# Designing a minibinder against Bacillus 8-oxo-dGTP diphosphatase

Target sequence: MTIPSYKLSVAICVLNKKGEILLVKNKIRGWEFPGGYVDYGETIGEAAVREVKEETGTDIRLTRFLGFEQNIEKQTLISIFEGVHLRGELKKSNETLDVGYFSETLAQQKITRPVYKERIRRCLNPAMIPFSIYYINN

Starting binder sequence: MKILSDEEAEKALKKAFETAKDFQDATNRLMAILARVNSAEGFKLVMEYFKKVNEYYEELEAQQ

Predicted starting complex, target first:
Amino acid sequence: MTIPSYKLSVAICVLNKKGEILLVKNKIRGWEFPGGYVDYGETIGEAAVREVKEETGTDIRLTRFLGFEQNIEKQTLISIFEGVHLRGELKKSNETLDVGYFSETLAQQKITRPVYKERIRRCLNPAMIPFSIYYINN
Amino acid sequence: MKILSDEEAEKALKKAFETAKDFQDATNRLMAILARVNSAEGFKLVMEYFKKVNEYYEELEAQQ
Repeated sequence: MTIPSYKLSVAICVLNKKGEILLVKNKIRGWEFPGGYVDYGETIGEAAVREVKEETGTDIRLTRFLGFEQNIEKQTLISIFEGVHLRGELKKSNETLDVGYFSETLAQQKITRPVYKERIRRCLNPAMIPFSIYYINN
Repeated sequence: MKILSDEEAEKALKKAFETAKDFQDATNRLMAILARVNSAEGFKLVMEYFKKVNEYYEELEAQQ
């Protein structure tokens, strides 16, 4: 029996001054929070800031820890943070189809995966923060 | 990596909270402690300290 391993990733609820939510459009998963795996040699906070910069061109400051999601099927622990826009013009990366800031209502219309829709609801509800939830797959 | 008892985890969490330089530093330290916890009580303590960190740094920003 080998010791099981889990992948560590981040997802970031980035807000601008108008309270709009930053989303990126993934080729396969559709619209989602910016995020990705934590690289060797970096802290989880460094990964969060790096992923947003790489995917959106945006510099952010992390402001809250929102919670954990455990994706059982993918053996991934996802750490979710809140961040605020500091500077930079939106610029999609080679791996994304689109990027933008959206109101909560428009974000819910754009997101197709139920897990991601629920993620936004939890992240914007102070009474649920910090959360710890799991799901089998998404 | 050494697994922390509940008492050791609480002591480490308190120290991390009290000595952190900023929100990101506090978060990074709490995550490092989480990796060394393997009990329900330890996990609950980590989540409680994340809530404390959120509240503390939100309060600091409100004073600006």

All structures and binding effects here are computed predictions, presumably reasonable guesses but never measured.

1. Should you expect Asn28Asp, Glu48Ala and Tyr56Lys to boost binding? Binder Asn28 hydrogen-bonds to target Thr43 and the Gly45 backbone, while the other two make no steady contact. Result: Yes, a boost is predicted, and this candidate becomes the parent, the design on which further mutations are made and judged. Asp28 keeps those bonds, although binder Glu58 loses its salt bridge to target Arg64. A negative charge may suit the start of the target helix, but no single mutation can be credited.

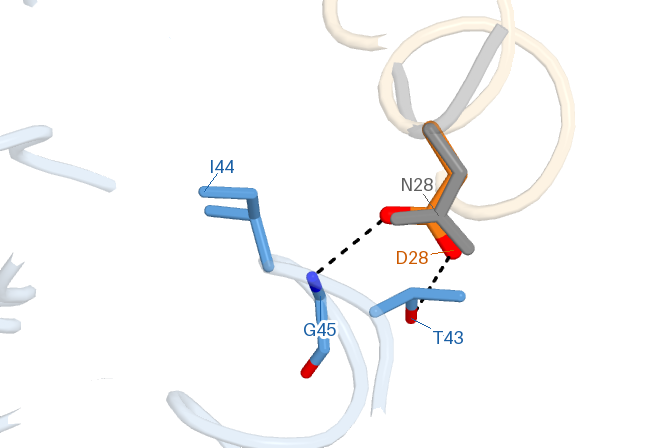
Asn28Asp, with the old side chain gray, the new one orange, and target Thr43, Ile44 and Gly45 blue. The close-ups each come from a single predicted structure, whose polar contacts are dashed; the text goes by what most predictions agree on, which may be fewer bonds.

2. Does Leu34Arg leave affinity intact? Leu34, on binder helix 2, rests against target Phe68. Result: Predicted affinity actually increases, and Arg34 is carried forward. It still meets Phe68, so the contacts do not explain the gain; perhaps arginine covers the ring while offering water a charged tip.

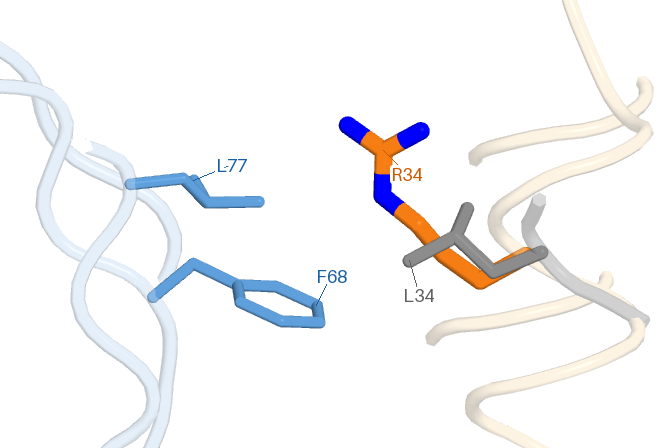
Leu34Arg beside target Phe68 and Leu77.

3. Would you expect Phe23Tyr to loosen the binder's hold? Phe23, on helix 2, lies along target Leu62, Thr63, Arg64 and Phe65. Result: Yes, the modelled hold loosens greatly, so the parent stays. Tyr23 hydrogen-bonds to the backbone of Arg64 and Phe65 but stops packing against Phe65, and binder Gln24 loses target Leu62. The new bonds probably cannot repay the cost of accommodating a hydroxyl.

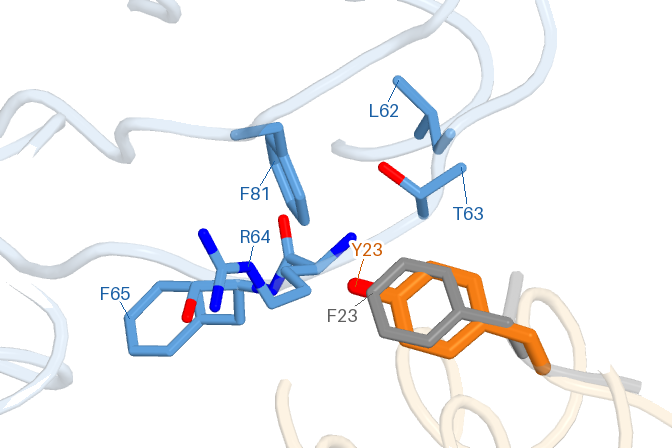
Phe23Tyr with target Leu62 through Phe65 and Phe81.

4. Do Met31Gln, Phe43Lys, Phe50Trp and Asn54Ala weaken or strengthen binding? Binder Met31, Phe43 and Phe50 together cover a hydrophobic target patch including Ile44, Phe65, Phe68 and Phe81, while Asn54 hydrogen-bonds to the Phe65 backbone. Result: Predicted binding weakens sharply, and the candidate is dropped. No reliable bound arrangement emerges. Polar groups on that patch and a missing hydrogen bond are plausible causes.

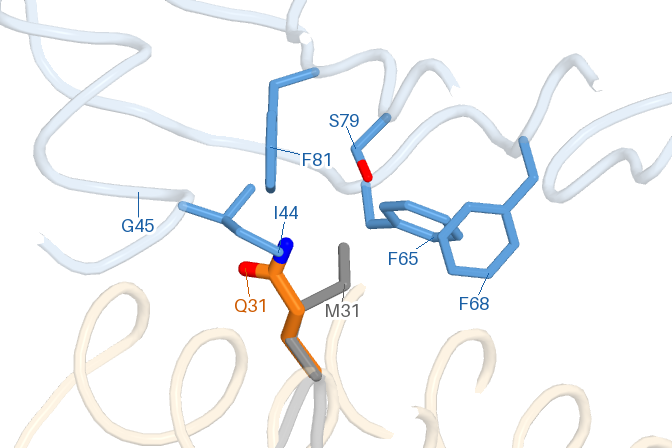
Met31Gln, overlaid on the parent's pose, near target Ile44, Phe65, Phe68 and Phe81.

5. Is Thr27Ala favourable or unfavourable for binding? Thr27, on helix 2, only grazes target Phe65 and Phe81. Result: It is predicted to be favourable and joins the parent. Binder Ala27 and Phe23 now both pack against Phe81, though Met31 loses target Phe65 and Phe50 loses target Phe68. The smaller side chain may let the helix settle closer to Phe81.

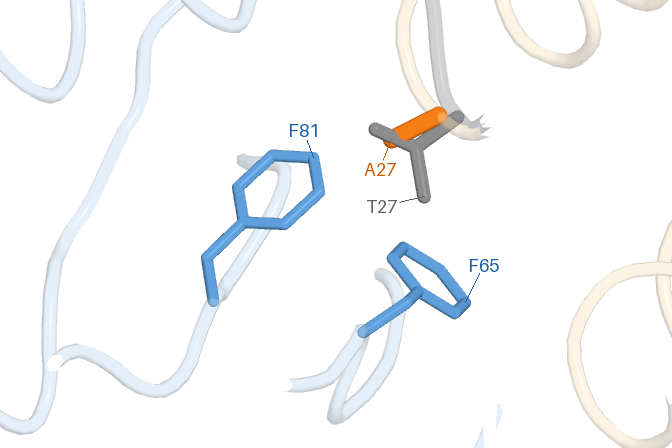
Thr27Ala beside target Phe65 and Phe81.

6. Should you expect a boost from Asp28Pro, Phe43Tyr, Phe50Ile and Asn54Lys? Binder Asp28 bonds to target Thr43 and Gly45, Phe43 meets target Phe68 and Ser132, and Phe50 and Asn54 both engage target Phe65. Result: No, expect a steep decline; the parent stays. The binder cannot be placed with confidence. Proline may distort helix 2 and cannot make aspartate's hydrogen bonds, but any of these mutations could contribute.

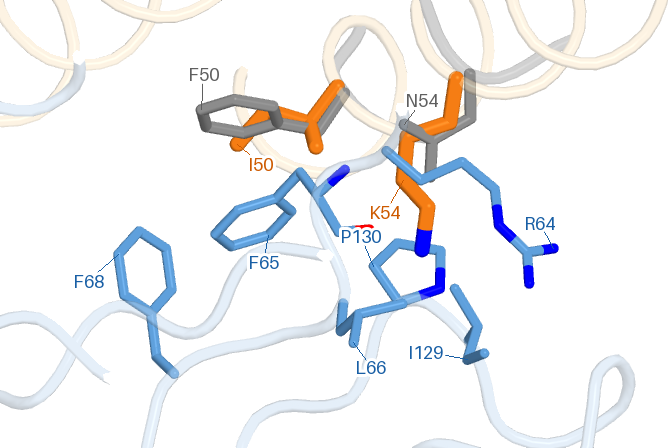
Asn54Lys and Phe50Ile, overlaid on the parent's pose, near target Arg64, Phe65 and Phe68.

7. Do Asp25Glu, Leu30Val and Lys44Asn leave affinity intact? None of these residues, on helices 2 and 3, touches the target consistently. Result: Yes, predicted affinity is intact, but without a gain the parent is retained. The replacements also stay clear of the target, which probably explains the tie despite some shifts in packing elsewhere.

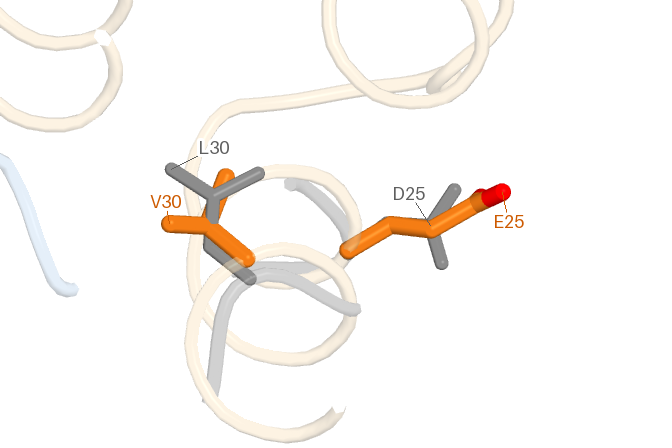
Asp25Glu and Leu30Val, with no target residue near enough to draw.

8. Would you expect Asp28Asn, Phe50Arg, Lys51Leu and Asn54Asp to loosen the hold? Binder Asp28 bonds to target Thr43, while on helix 3, Phe50, Lys51 and Asn54 lean on target Phe65, Pro130 and Arg64, respectively. Result: Yes, the predicted hold is far looser, and the candidate is discarded. There is no trustworthy complex to inspect. Asn28 was compatible with the starting interface, so suspicion falls on helix 3, perhaps on its new charges beside Phe65.

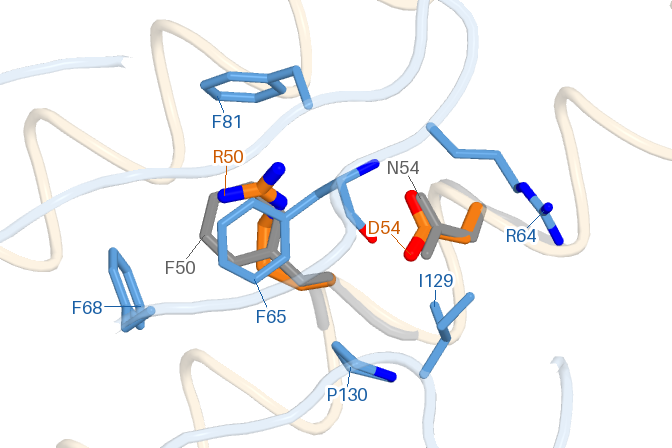
Asn54Asp and Phe50Arg, overlaid on the parent's pose, near target Arg64, Phe65, Phe68 and Pro130.

9. Does Lys11Glu weaken or strengthen binding? Lys11 sits on helix 1 without lasting target contact. Result: Neither; computed binding is steady, and the parent keeps lysine. Glu11 also finds no partner, so the charge reversal is probably too remote to matter.

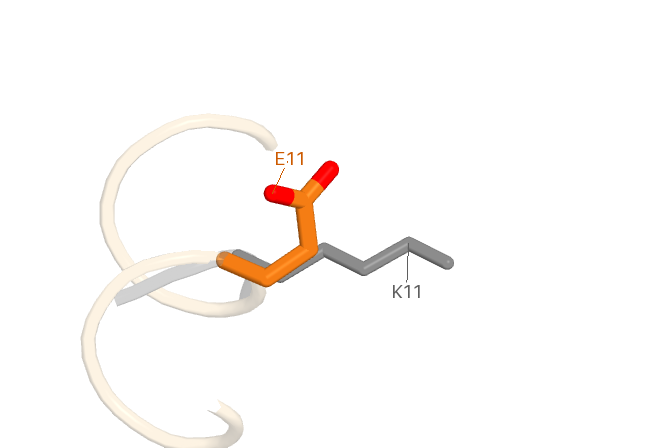
Lys11Glu, with no target residue within drawing range.

10. Are Phe23Val, Asp28Asn and Glu61Gln favourable or unfavourable? Binder Phe23 spans target Leu62 through Phe65 and Phe81, Asp28 bonds to target Thr43 and Gly45, and Glu61 forms a salt bridge with target Arg61. Result: They are strongly unfavourable in the prediction and are not kept. Asn28 preserves its position's hydrogen bonds, but Val23 reaches neither Phe65 nor Phe81, and Gln61 merely brushes target Thr63. Lost aromatic packing is a likely cause, possibly compounded by the lost charges.

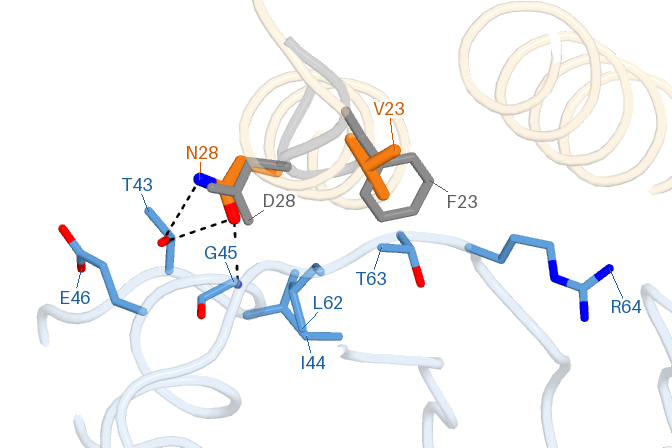
Phe23Val and Asp28Asn with target Thr43, Gly45 and Leu62 through Arg64.

11. Should you expect Leu30Ile, Met31Leu, Arg34His and Lys44Asn to boost binding? Binder Met31 touches target Ile44 and Phe68, Arg34 also meets Phe68, and the other two have no regular partner. Result: Yes, a boost is predicted, and all four enter the parent. Leu31 and His34 keep the same partners. Binder Phe50 regains Phe68, while Ala27 loses target Phe81 and Met47 loses target Phe65. A better fit around Phe68 is plausible, though the individual effects cannot be separated.

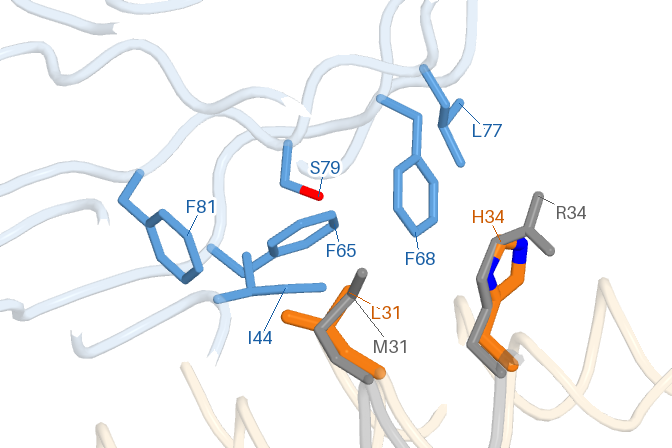
Met31Leu and Arg34His near target Ile44, Phe65, Phe68 and Leu77.

12. Do Phe23Asp, Gln24Asn, His34Tyr and Asn54Glu leave affinity intact? Binder Phe23 and Asn54 both engage target Arg64 and Phe65, Gln24 meets target Gly45 and Leu62, and His34 rests on target Phe68. Result: No, predicted affinity drops steeply, so the parent stands. The binder's placement becomes uncertain. Exchanging a well-packed ring for a small acid at position 23 looks costly, although the other mutations may share the blame.

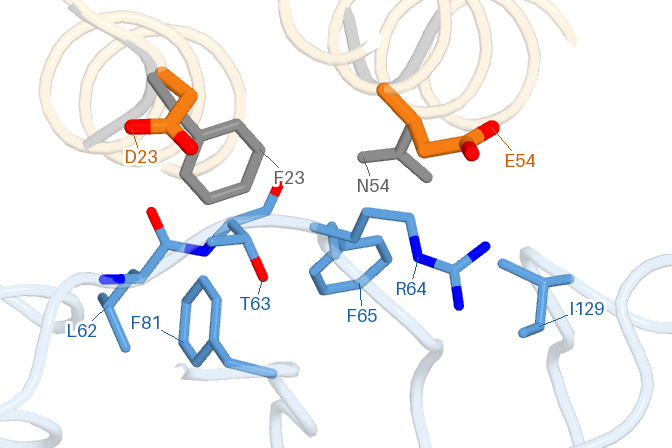
Phe23Asp and Asn54Glu, overlaid on the parent's pose, near target Leu62 through Phe65 and Phe81.

13. Would you expect Phe43His, Asn54Glu and Glu61Asp to loosen the hold? Along helix 3, Phe43 contacts target Phe68 and Ser132, Asn54 bonds to the target's Phe65 backbone, and Glu61 pairs with target Arg61. Result: Yes, the modelled hold loosens greatly, and the candidate is set aside. Asp61 keeps its salt bridge, and Glu54 gains one with target Arg64 but loses the backbone bond. His43 leaves Phe68 and only skims Ser132. The added charge pair apparently cannot offset these losses.

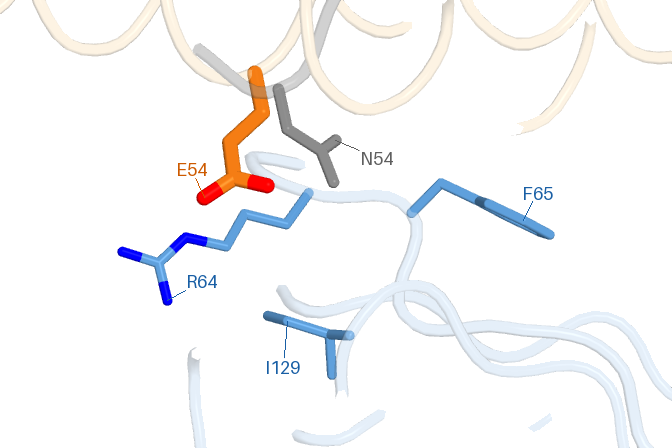
Asn54Glu beside target Arg64, Phe65 and Ile129.

14. Does Met47Lys weaken or strengthen binding? Met47, on helix 3, nestles against target Phe68, Pro130 and Phe131. Result: It weakens predicted binding, so methionine stays. Lys47 retains only Pro130, and neighbouring binder Phe43 loses target Phe68 and Ser132. A charged tip probably fits poorly among these rings.

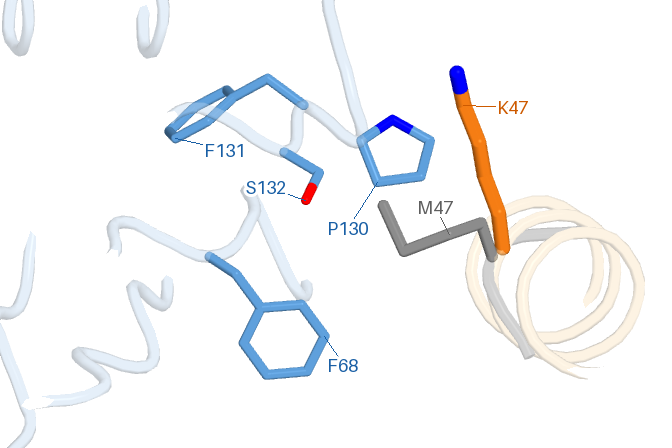
Met47Lys with target Phe68, Pro130, Phe131 and Ser132.

15. Is Glu61Tyr favourable or unfavourable? Glu61, near the end of helix 3, makes the salt bridge to target Arg61. Result: Neither; it looks neutral in the prediction and is not adopted. Tyr61 lies against target Arg61 and Thr63, and binder Met47 regains target Phe65. Either packing compensates for the salt bridge or the bridge contributes little.

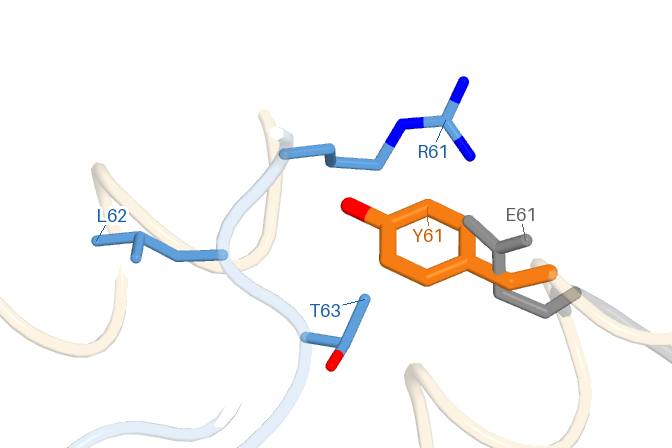
Glu61Tyr beside target Arg61, Leu62 and Thr63.

16. Should you expect Asn54Arg to boost binding? Binder Asn54 leans on target Arg64 and hydrogen-bonds to the Phe65 backbone. Result: No, expect a large decline; the parent keeps asparagine. This mutation alone leaves no dependable bound structure. Arginine is probably too long to reproduce the backbone bond, and Arg64 may repel it.

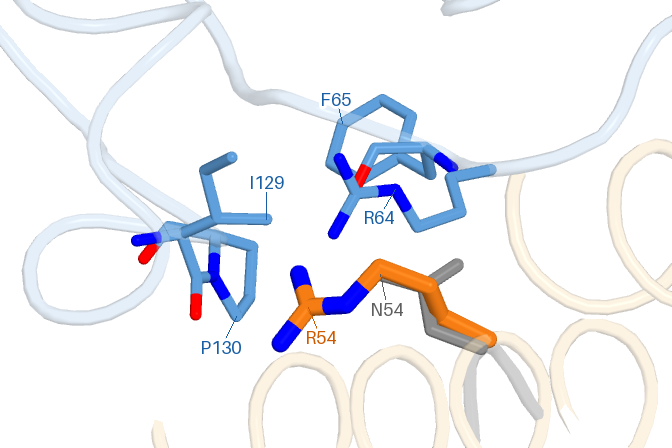
Asn54Arg, overlaid on the parent's pose, near target Arg64, Phe65, Ile129 and Pro130.

17. Does Phe43Met leave affinity intact? Binder Phe43 sits against target Phe68 and Ser132. Result: Yes, computed affinity is about the same, and the parent is unchanged. Met43 loses Ser132 but keeps Phe68, suggesting that hydrophobic contact with that residue matters more than having an aromatic side chain.

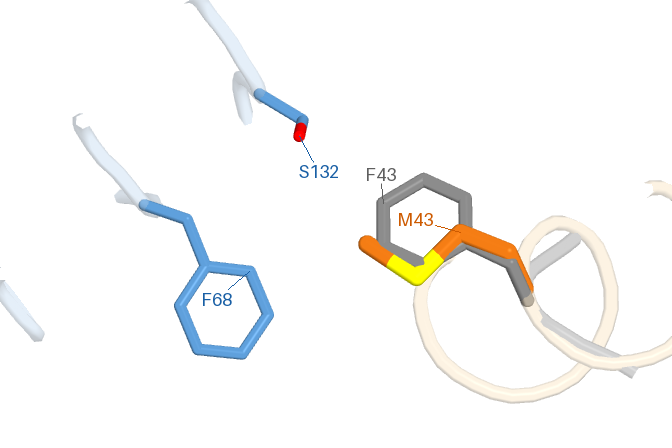
Phe43Met beside target Phe68 and Ser132.

The best design overall is candidate 11, with a confidently modelled interface and far better predicted binding than the start. It carries Thr27Ala, Asn28Asp, Leu30Ile, Met31Leu, Leu34His, Lys44Asn, Glu48Ala and Tyr56Lys.

Final sequence: MKILSDEEAEKALKKAFETAKDFQDAADRILAIHARVNSAEGFNLVMAYFKKVNEKYEELEAQQ

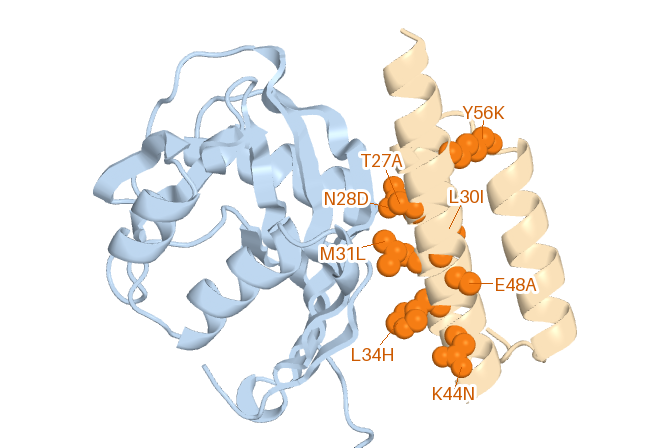
The final complex, with the target pale blue, the binder pale orange, and side chains that differ from the start as orange spheres.

The predictions favour a binder whose helices 2 and 3 cover target Phe65, Phe68 and Phe81 with mostly hydrophobic side chains. On the binder, that means phenylalanine at 23, a small residue at 27, leucine or methionine at 31, phenylalanine or methionine at 43, and methionine at 47. Phe50 also covers this patch, though it is never varied alone. Position 34 accepts arginine or histidine.

They also favour short polar side chains that reach the target backbone: binder Asp28 at target Ile44 and Gly45, and binder Asn54 at target Phe65. Binder position 61 takes glutamate or tyrosine, and the tested positions outside the interface look tolerant. The changes to avoid are a hydroxyl or, probably, a smaller side chain at 23, lysine at 47, and replacement of Asn54, since every candidate lacking it is predicted to bind far worse.